Side-chain swaps in an antibody against a pyruvate dehydrogenase complex component

Our target is the dihydrolipoyllysine-residue acetyltransferase component of the pyruvate dehydrogenase complex from Betaproteobacteria, possibly just one domain of it.

Target sequence: MMSEIVEVKLPKTPPCWDTCGNCATDELTVAEVLVSPGQEVKHGDALMVLETNKVGLEIPSPESGTVLEVLVQDGDLLDPEQVIVRIEVQ

Starting antibody Fv, numbered sequentially along each chain: VH: EVQLQQSGAELVKPGASVKLSCTASGFIFIELHIHWVKQRPEKGLEWIGRIDIFYDQTKYDPKFQDKATITADTSSNTAYLQLSSLTSEDTAVYYCAGQKYANLGYWGQGTTLTVSS VL: DIQMTQSPASLSASVGETVTITCRASGNIDNELAWYQQKQGKSPQLLVYNADKLADGVPSRFSGSGSGTQYSLKINSLQPEDFGSYYCQHIDLDSWTFGGGTKLEIK

Modelled complex:
């Protein structure tokens, strides 16, 4: 059995972050962290909500596994490619 | 209301390629993973693969690895399935399905592809 | 990877009867299983996730059960709108394998 640590990162370039195609490119902040270290998550589970232009964006988990670290907190301003969560994948 | 709207039916010749589309509305598109599913008459449902849109990462069933290419365009809220080197075995209905959490809870209406000489 | 064997391939039943459709995995899938209903000419719709959880809006006459390698979908008191095809699916990051399907027809 091998485990792997996966770093959950924000994208390098800002995609359109809302449903209408308008993109917030200046600031992206954490509205709410939804997970804690030690928590099990499945692929697609929401890890946190980010505040974009006019909407909250639920960030899906890229893996199923155990949350090892949450590297951000509510209110943090985020940068592209920033690591926000580490997940141990079995 | 949330919807996945698929492109219209296609009639193509063997050996060609085709690109099918799936446009999301009522979703925050990058929250979705978009899956593609093939259904031949009398063969049931076959998972082709998915794209995890936020991460721009794809995963394919090994049987489709050399047949299918899944992409997405976040500026148009559209995912695509490209099928290459078409044969009569590719004649099927193709569905896109949306995964917001751990489930395929949202389905497009299907696109019929007919490969005929 | 995991193979899903669904049975029966077809089933005839009358309105009001109770039917059970089964799905067997080639290895333990720890309740990572969904059930879908597909009516003729329509797209599939999620019925059950995590083996025994009903999706929103699904009538309580549907129930899922099972563990390990053996799973079942039970439909109590069949209604006319329940006819169509049913599929199980192993839901996993690396394996999204469907069962072969069960066609449920009115007797």
């Amino acid at each position: 059995m091998m485990s792997e640590i996966v770093e959950v990162k924000l994208p390098k370039t800002p995609p359109c972050w809302d449903t209408c195609g308008n993109c917030a490119t200046d600031e992206l902040t954490v509205a709410e962290v939804l997970v804690s270290p030690g928590q099990e998550v499945k692929h697609g589970d929401a890890l946190m909500v980010l505040e974009t232009n006019k909407v909250g964006l639920e960030i899906p988990s890229p893996e199923s596994g155990t949350v090892l670290e949450v590297l951000v907190q509510d209110g943090d301003l985020l940068d592209p490619e920033q690591v926000i969560v580490r997940i141990e994948v079995q | 209301e949330v919807q996945l709207q698929q492109s219209g039916a296609e009639l193509v010749k063997p050996g060609a390629s085709v690109k099918l589309s799936c446009t999301a509305s009522g979703f925050i598109f990058i929250e979705l993973h978009i899956h593609w599913v093939k259904q031949r008459p009398e063969k049931g449902l076959e998972w082709i693969g998915r794209i995890d849109i936020f991460y721009d990462q794809t995963k394919y069933d090994p049987k489709f690895q050399d047949k299918a290419t899944i992409t997405a365009d976040t500026s148009s809220n559209t995912a695509y399935l490209q099928l290459s080197s078409l044969t009569s075995e590719d004649t099927a209905v193709y569905y896109c399905a949306g995964q917001k959490y751990a489930n395929l809870g949202y389905w497009g209406q299907g696109t019929t592809l007919t490969v005929s000489s | 990877d995991i193979q899903m064997t669904q049975s029966p391939a077809s089933l005839s039943a009358s309105v009001g009867e109770t039917v059970t459709i089964t799905c067997r995995a080639s290895g333990n899938i720890d309740n990572e299983l969904a059930w879908y209903q597909q009516k003729q000419g329509k797209s599939p719709q999620l019925l059950v996730y995590n083996a025994d959880k009903l999706a929103d809006g699904v009538p309580s006459r549907f129930s899922g059960s099972g563990s390990g390698t053996q799973y079942s979908l039970k439909i109590n008191s069949l209604q006319p709108e329940d006819f169509g095809s049913y599929y199980c699916q192993h839901i996993d990051l690396d394996s999204w394998t469907f069962g072969g399907g069960t066609k449920l027809e009115i007797k």

Everything said here about structures and binding comes from computed predictions rather than measurements.

Trial 1 makes the swaps H:F54L + H:Y55G + L:E32F, where H: and L: mark the antibody's heavy and light chains and target residues go unprefixed. The modelled interaction gets far weaker, with no reliable pose. In CDR-H2, H:F54 originally rests against L10, P11, W17, I59 and P60, while H:Y55 covers V8, P60 and P62 and hydrogen-bonds to the P60 backbone. L:E32 only grazes K42. Taking both rings off this nonpolar surface is the likeliest cause.

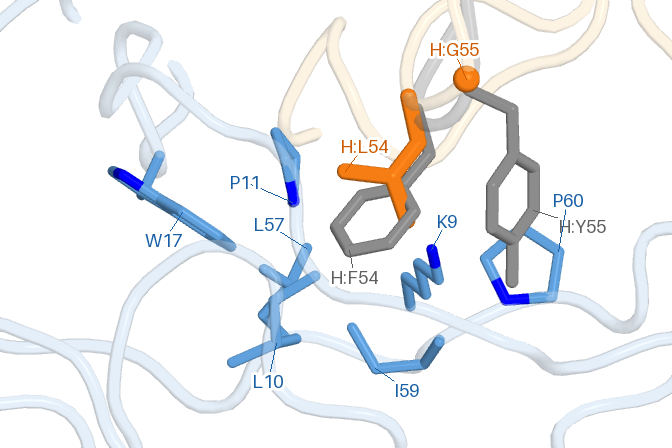
H:F54L + H:Y55G on the earlier pose near P11, W17 and P60, with old side chains gray, new ones orange and target residues blue. Each close-up shows one of several predicted models, with close polar atoms joined by dashes; the description keeps to bonds found in a majority of the models.

Trial 2, H:E31L + H:K100Y, scores far below the baseline, our best design so far and still the starting one. H:E31 in CDR-H1 touches L57 and hydrogen-bonds to the E58 backbone, while H:K100 in CDR-H3 just brushes E58. A leucine side chain cannot hydrogen-bond, which may matter, but the variant has no dependable placement to inspect.

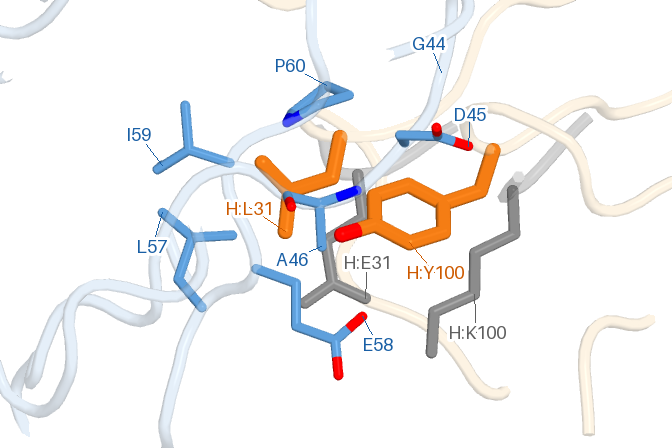
H:E31L + H:K100Y on the earlier pose, near L57 and E58.

In trial 3, H:I30F + H:E31L + H:D52M is far less likely to bind, by the model. In the baseline, H:I30 fits against P15, W17 and L57, and H:D52 hydrogen-bonds to H43. Phenylalanine might crowd the first site, and H:E31L is again a suspect, but without a trustworthy pose we cannot assign blame.

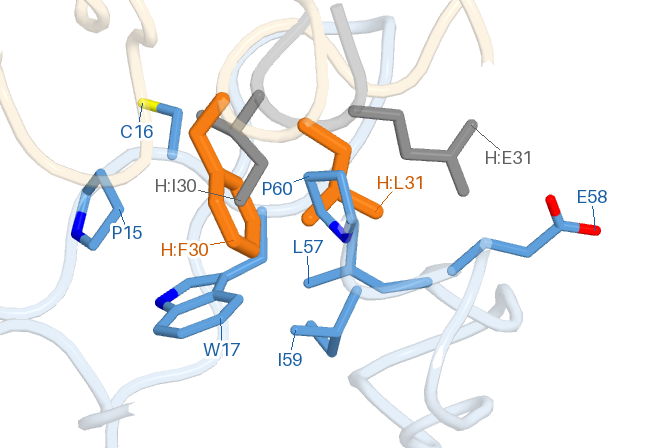
H:I30F + H:E31L on the earlier pose, near P15, W17 and L57.

Trial 4 is H:D52F, and the modelled interaction gets stronger. This CDR-H2 position trades its hydrogen bond to H43 for packing against both H43 and P60. Histidine and proline rings are good partners for an aromatic face, which plausibly explains the gain. Nearby, L:D94 takes over from L:L93 in touching H43. We carry H:D52F forward.

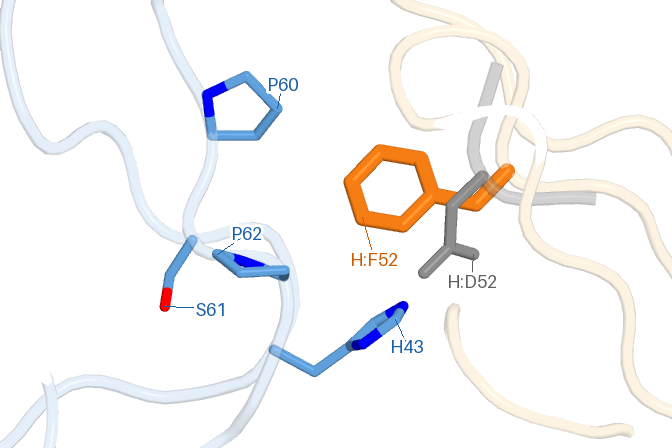
H:D52F beside H43 and P60.

Trial 5, H:E31R + H:R50S + H:F52G, scores far below this new baseline. Beforehand, H:E31 lies against L57 and H:R50 hardly reaches H43; afterwards, the model cannot place the antibody with confidence. Glycine removes the ring that covers H43 and P60 and may loosen the loop, although the other swaps could contribute too.

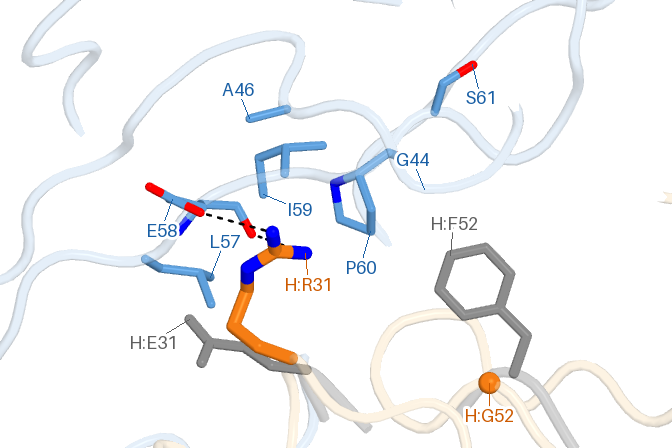
H:E31R + H:F52G near L57, E58 and P60.

With trial 6, H:I28E + H:F52Y + H:F54Y, the modelled interaction becomes much weaker. H:I28 in CDR-H1 normally touches V55, so glutamate brings charge to a nonpolar contact. The tyrosines add hydroxyls to both rings around P60, and a buried hydroxyl is costly without a partner. Either effect could be responsible, and no convincing pose emerges to tell us.

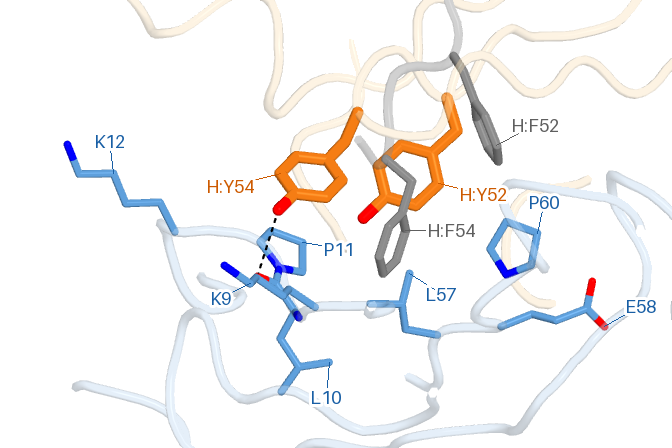
H:F52Y + H:F54Y near P11, L57 and P60.

Trial 7, H:Y101K, scores about level with the baseline. Neither tyrosine nor lysine holds a steady contact from this CDR-H3 position, so the added positive charge appears to go unused here. L:D94 loses its contact with H43 at no evident cost. The baseline stays.

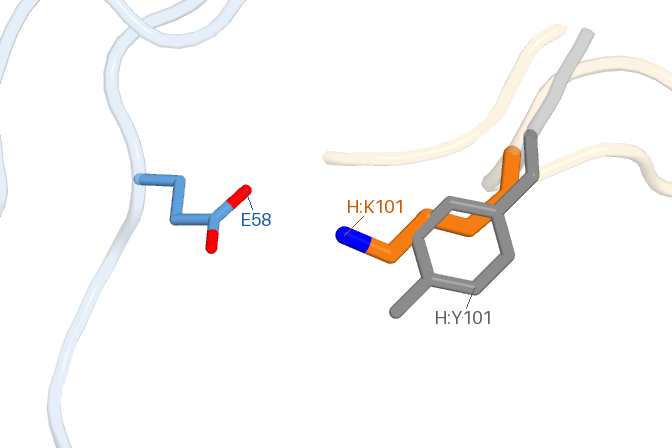
H:Y101K shown with E58.

Trial 8 makes the swap H:F54D, and the design is far less likely to bind, by the model. A ring lying against P11, I59 and P60 becomes a short, charged side chain, and the pose turns uncertain. Because this swap stands alone, it is our clearest evidence that this patch favors a large nonpolar partner.

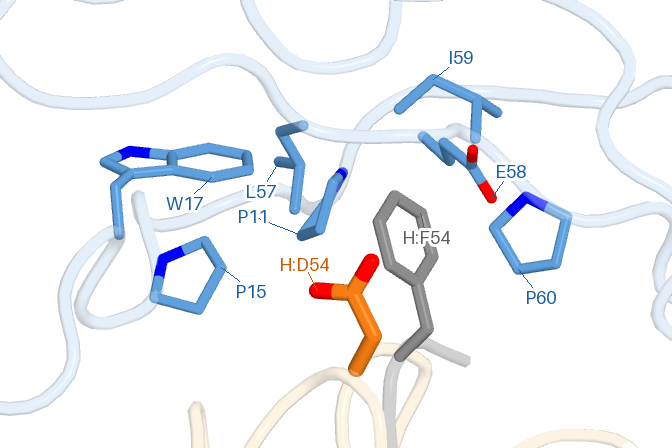
H:F54D on the earlier pose, near P11, I59 and P60.

Trial 9, H:K100Y + H:A102Q, scores above the baseline. Neither old CDR-H3 residue touches the target consistently. The longer, polar H:Q102 now hydrogen-bonds to the G44 backbone, while H:Y100 has no lasting contact. H:E31 and H:Y101 also settle against E58. The glutamine is the tempting explanation, but it is not tested alone. Since H:K100Y is acceptable here, suspicion for trial 2 shifts toward H:E31L. Both new swaps join the baseline.

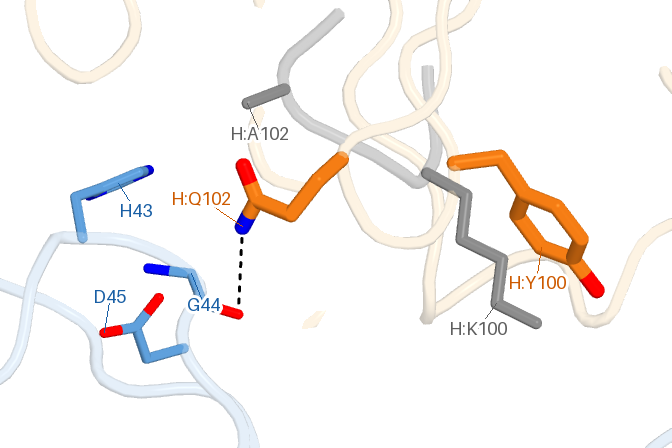
H:K100Y + H:A102Q near H43, G44 and D45.

Trial 10 brings H:E31Q + H:H33E + H:Y101K, and the modelled interaction strengthens. H:Q31 keeps the L57 contact and the bond to the E58 backbone while shedding a negative charge near that acid. H:E33, in CDR-H1, hydrogen-bonds to H43 as the histidine did and also packs against it. H:K101 replaces tyrosine's packing against E58 with a salt bridge, and H:Y100 gains a hydrogen bond to E58.

Better charge matching around E58 is a reasonable reading. Remember, though, that H:Y101K made no difference in trial 7, so either it needs its new neighbors or they supply the gain. All three swaps are kept.

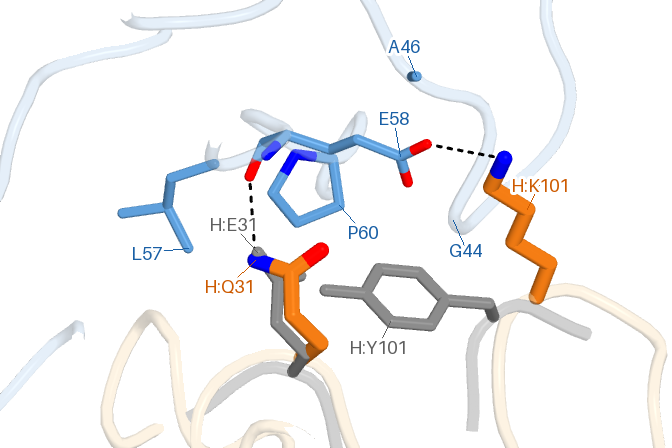
H:E31Q + H:Y101K near L57 and E58.

Trial 11, L:E32D + L:D94S, is about as likely to bind as the baseline, by the model. In CDR-L1, neither acid at L:32 engages the target. In CDR-L3, serine sits against H43 where aspartate only skimmed it, and H:K101 picks up contacts with G44 and D45. These additions seem to count for little, and the swaps are not kept.

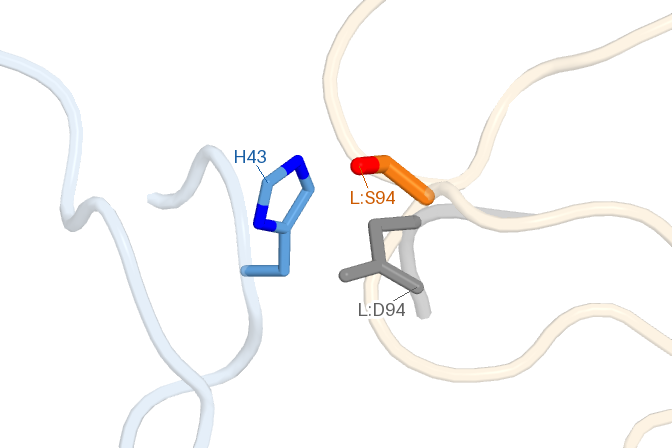
L:D94S beside H43.

Trial 12 takes L:E32D alone, and the modelled interaction is essentially unchanged. Shortening the acid preserves its charge and still leaves it without a steady partner. H:K101 gains a contact with G44, to no apparent benefit.

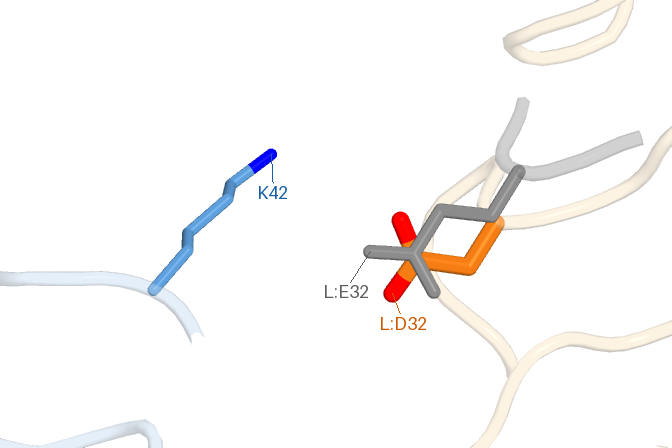
L:E32D shown with K42.

In trial 13, L:K53N + L:D94S scores on a par with the baseline. Position L:53 in CDR-L2 makes no regular contact as lysine or asparagine, which may be why losing its charge matters little. L:S94 again leans on H43.

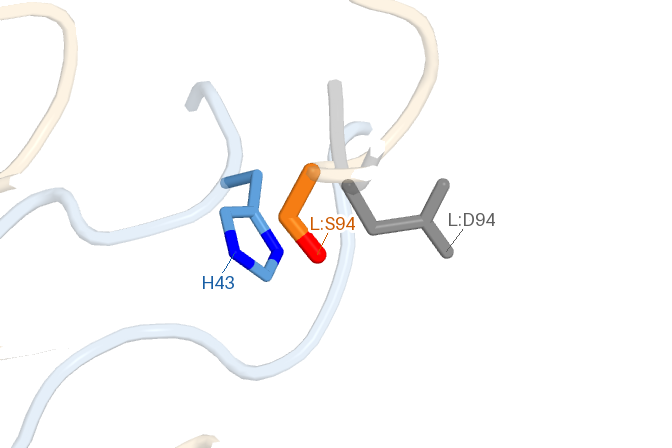
L:D94S shown with H43.

Trial 14 isolates L:D94S, and the modelled interaction holds steady. The small, neutral serine once more turns a glancing touch on H43 into packing. So a closer contact does not necessarily make a better design.

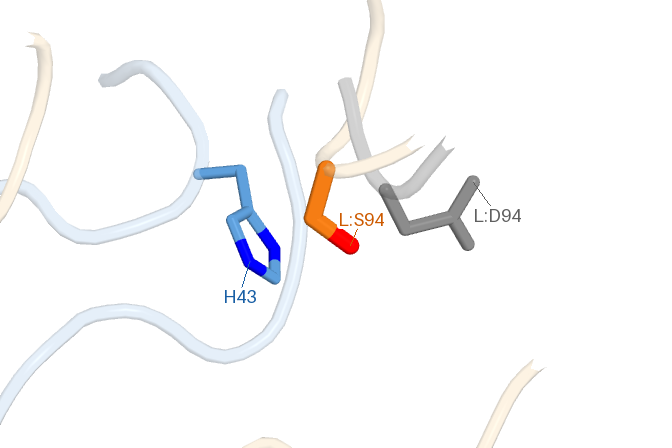
L:D94S next to H43.

Trial 15, L:S95P, scores much like the baseline. Proline restricts the backbone of CDR-L3, and nearby L:L93 comes to rest against H43, but neither serine nor proline has a stable contact of its own. The baseline remains the design from trial 10.

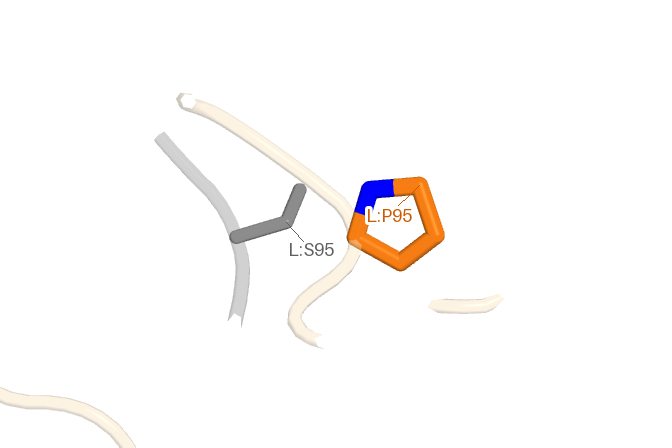
L:S95P, with no target residue close enough to draw.

Trial 16, H:L104I + L:E32D, leaves the design about as likely to bind, by the model. Both swaps, in CDR-H3 and CDR-L1, are conservative, and neither position holds on to the target before or after. H:K101 again adds a contact with G44. Neither swap is carried forward.

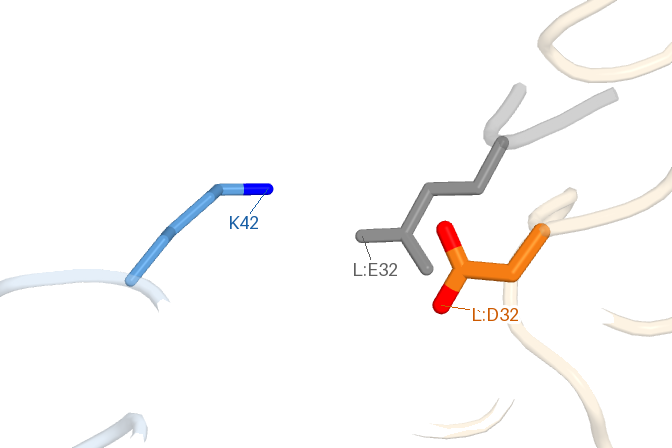
L:E32D together with K42.

Trial 17 is H:F52D + H:K101Y + H:Q102A, and the modelled interaction gets far weaker. Each swap restores a starting residue. H:D52 merely grazes H43 where the ring covered H43 and P60. H:Y101 touches E58 but offers no salt bridge. Alanine loses the glutamine's backbone hydrogen bond, which in this baseline goes to H43.

The pose also shifts: H:I30 loses its packing against L57, H:E33 its packing against H43, and H:Y100 its bond to E58. A new salt bridge from L:E32 to K42 and contact between L:D94 and H43 do not compensate. Together, the replaced residues seem to help hold their neighbors in place.

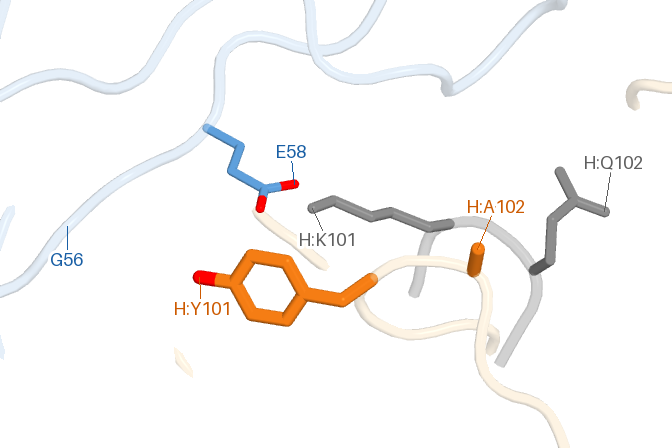
H:K101Y + H:Q102A near G56 and E58, with the old binder laid onto the new pose.

The best design overall is therefore the one from trial 10, carrying H:E31Q + H:H33E + H:D52F + H:K100Y + H:Y101K + H:A102Q. It scores far above the start, and its interface is predicted with moderate confidence.

Final sequence: VH: EVQLQQSGAELVKPGASVKLSCTASGFIFIQLEIHWVKQRPEKGLEWIGRIFIFYDQTKYDPKFQDKATITADTSSNTAYLQLSSLTSEDTAVYYCAGQYKQNLGYWGQGTTLTVSS VL: DIQMTQSPASLSASVGETVTITCRASGNIDNELAWYQQKQGKSPQLLVYNADKLADGVPSRFSGSGSGTQYSLKINSLQPEDFGSYYCQHIDLDSWTFGGGTKLEIK

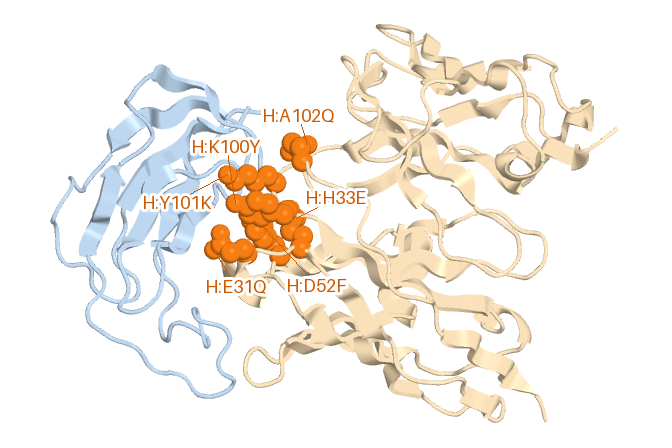
The whole final complex, with the target pale blue, the binder pale orange and side chains that differ from the start as orange spheres.

So what does this target want? The predictions favor a heavy-chain interface built on an aromatic cluster around P60: phenylalanine at H:52 against H43 and P60, phenylalanine at H:54 against P11, I59 and P60, and tyrosine at H:55 covering P62 and bonding to the P60 backbone. The two phenylalanines have the firmest support, since single swaps test them. Beside them, nonpolar H:I30 covers P15, W17 and L57.

Around that cluster, the predictions favor matched polar partners, though these are supported only in groups. E58 takes a positive charge at H:101, a tyrosine hydrogen bond from H:100 and a neutral glutamine at H:31 by its backbone. H43 takes hydrogen bonds from glutamate at H:33 and, through its backbone, from glutamine at H:102.

The model argues against aspartate at H:52 or H:54, against combinations that strip out the rings or make the nonpolar contacts more polar, and more tentatively against leucine at H:31. The swaps confined to the light chain leave predicted binding about where it was, even when they add contacts.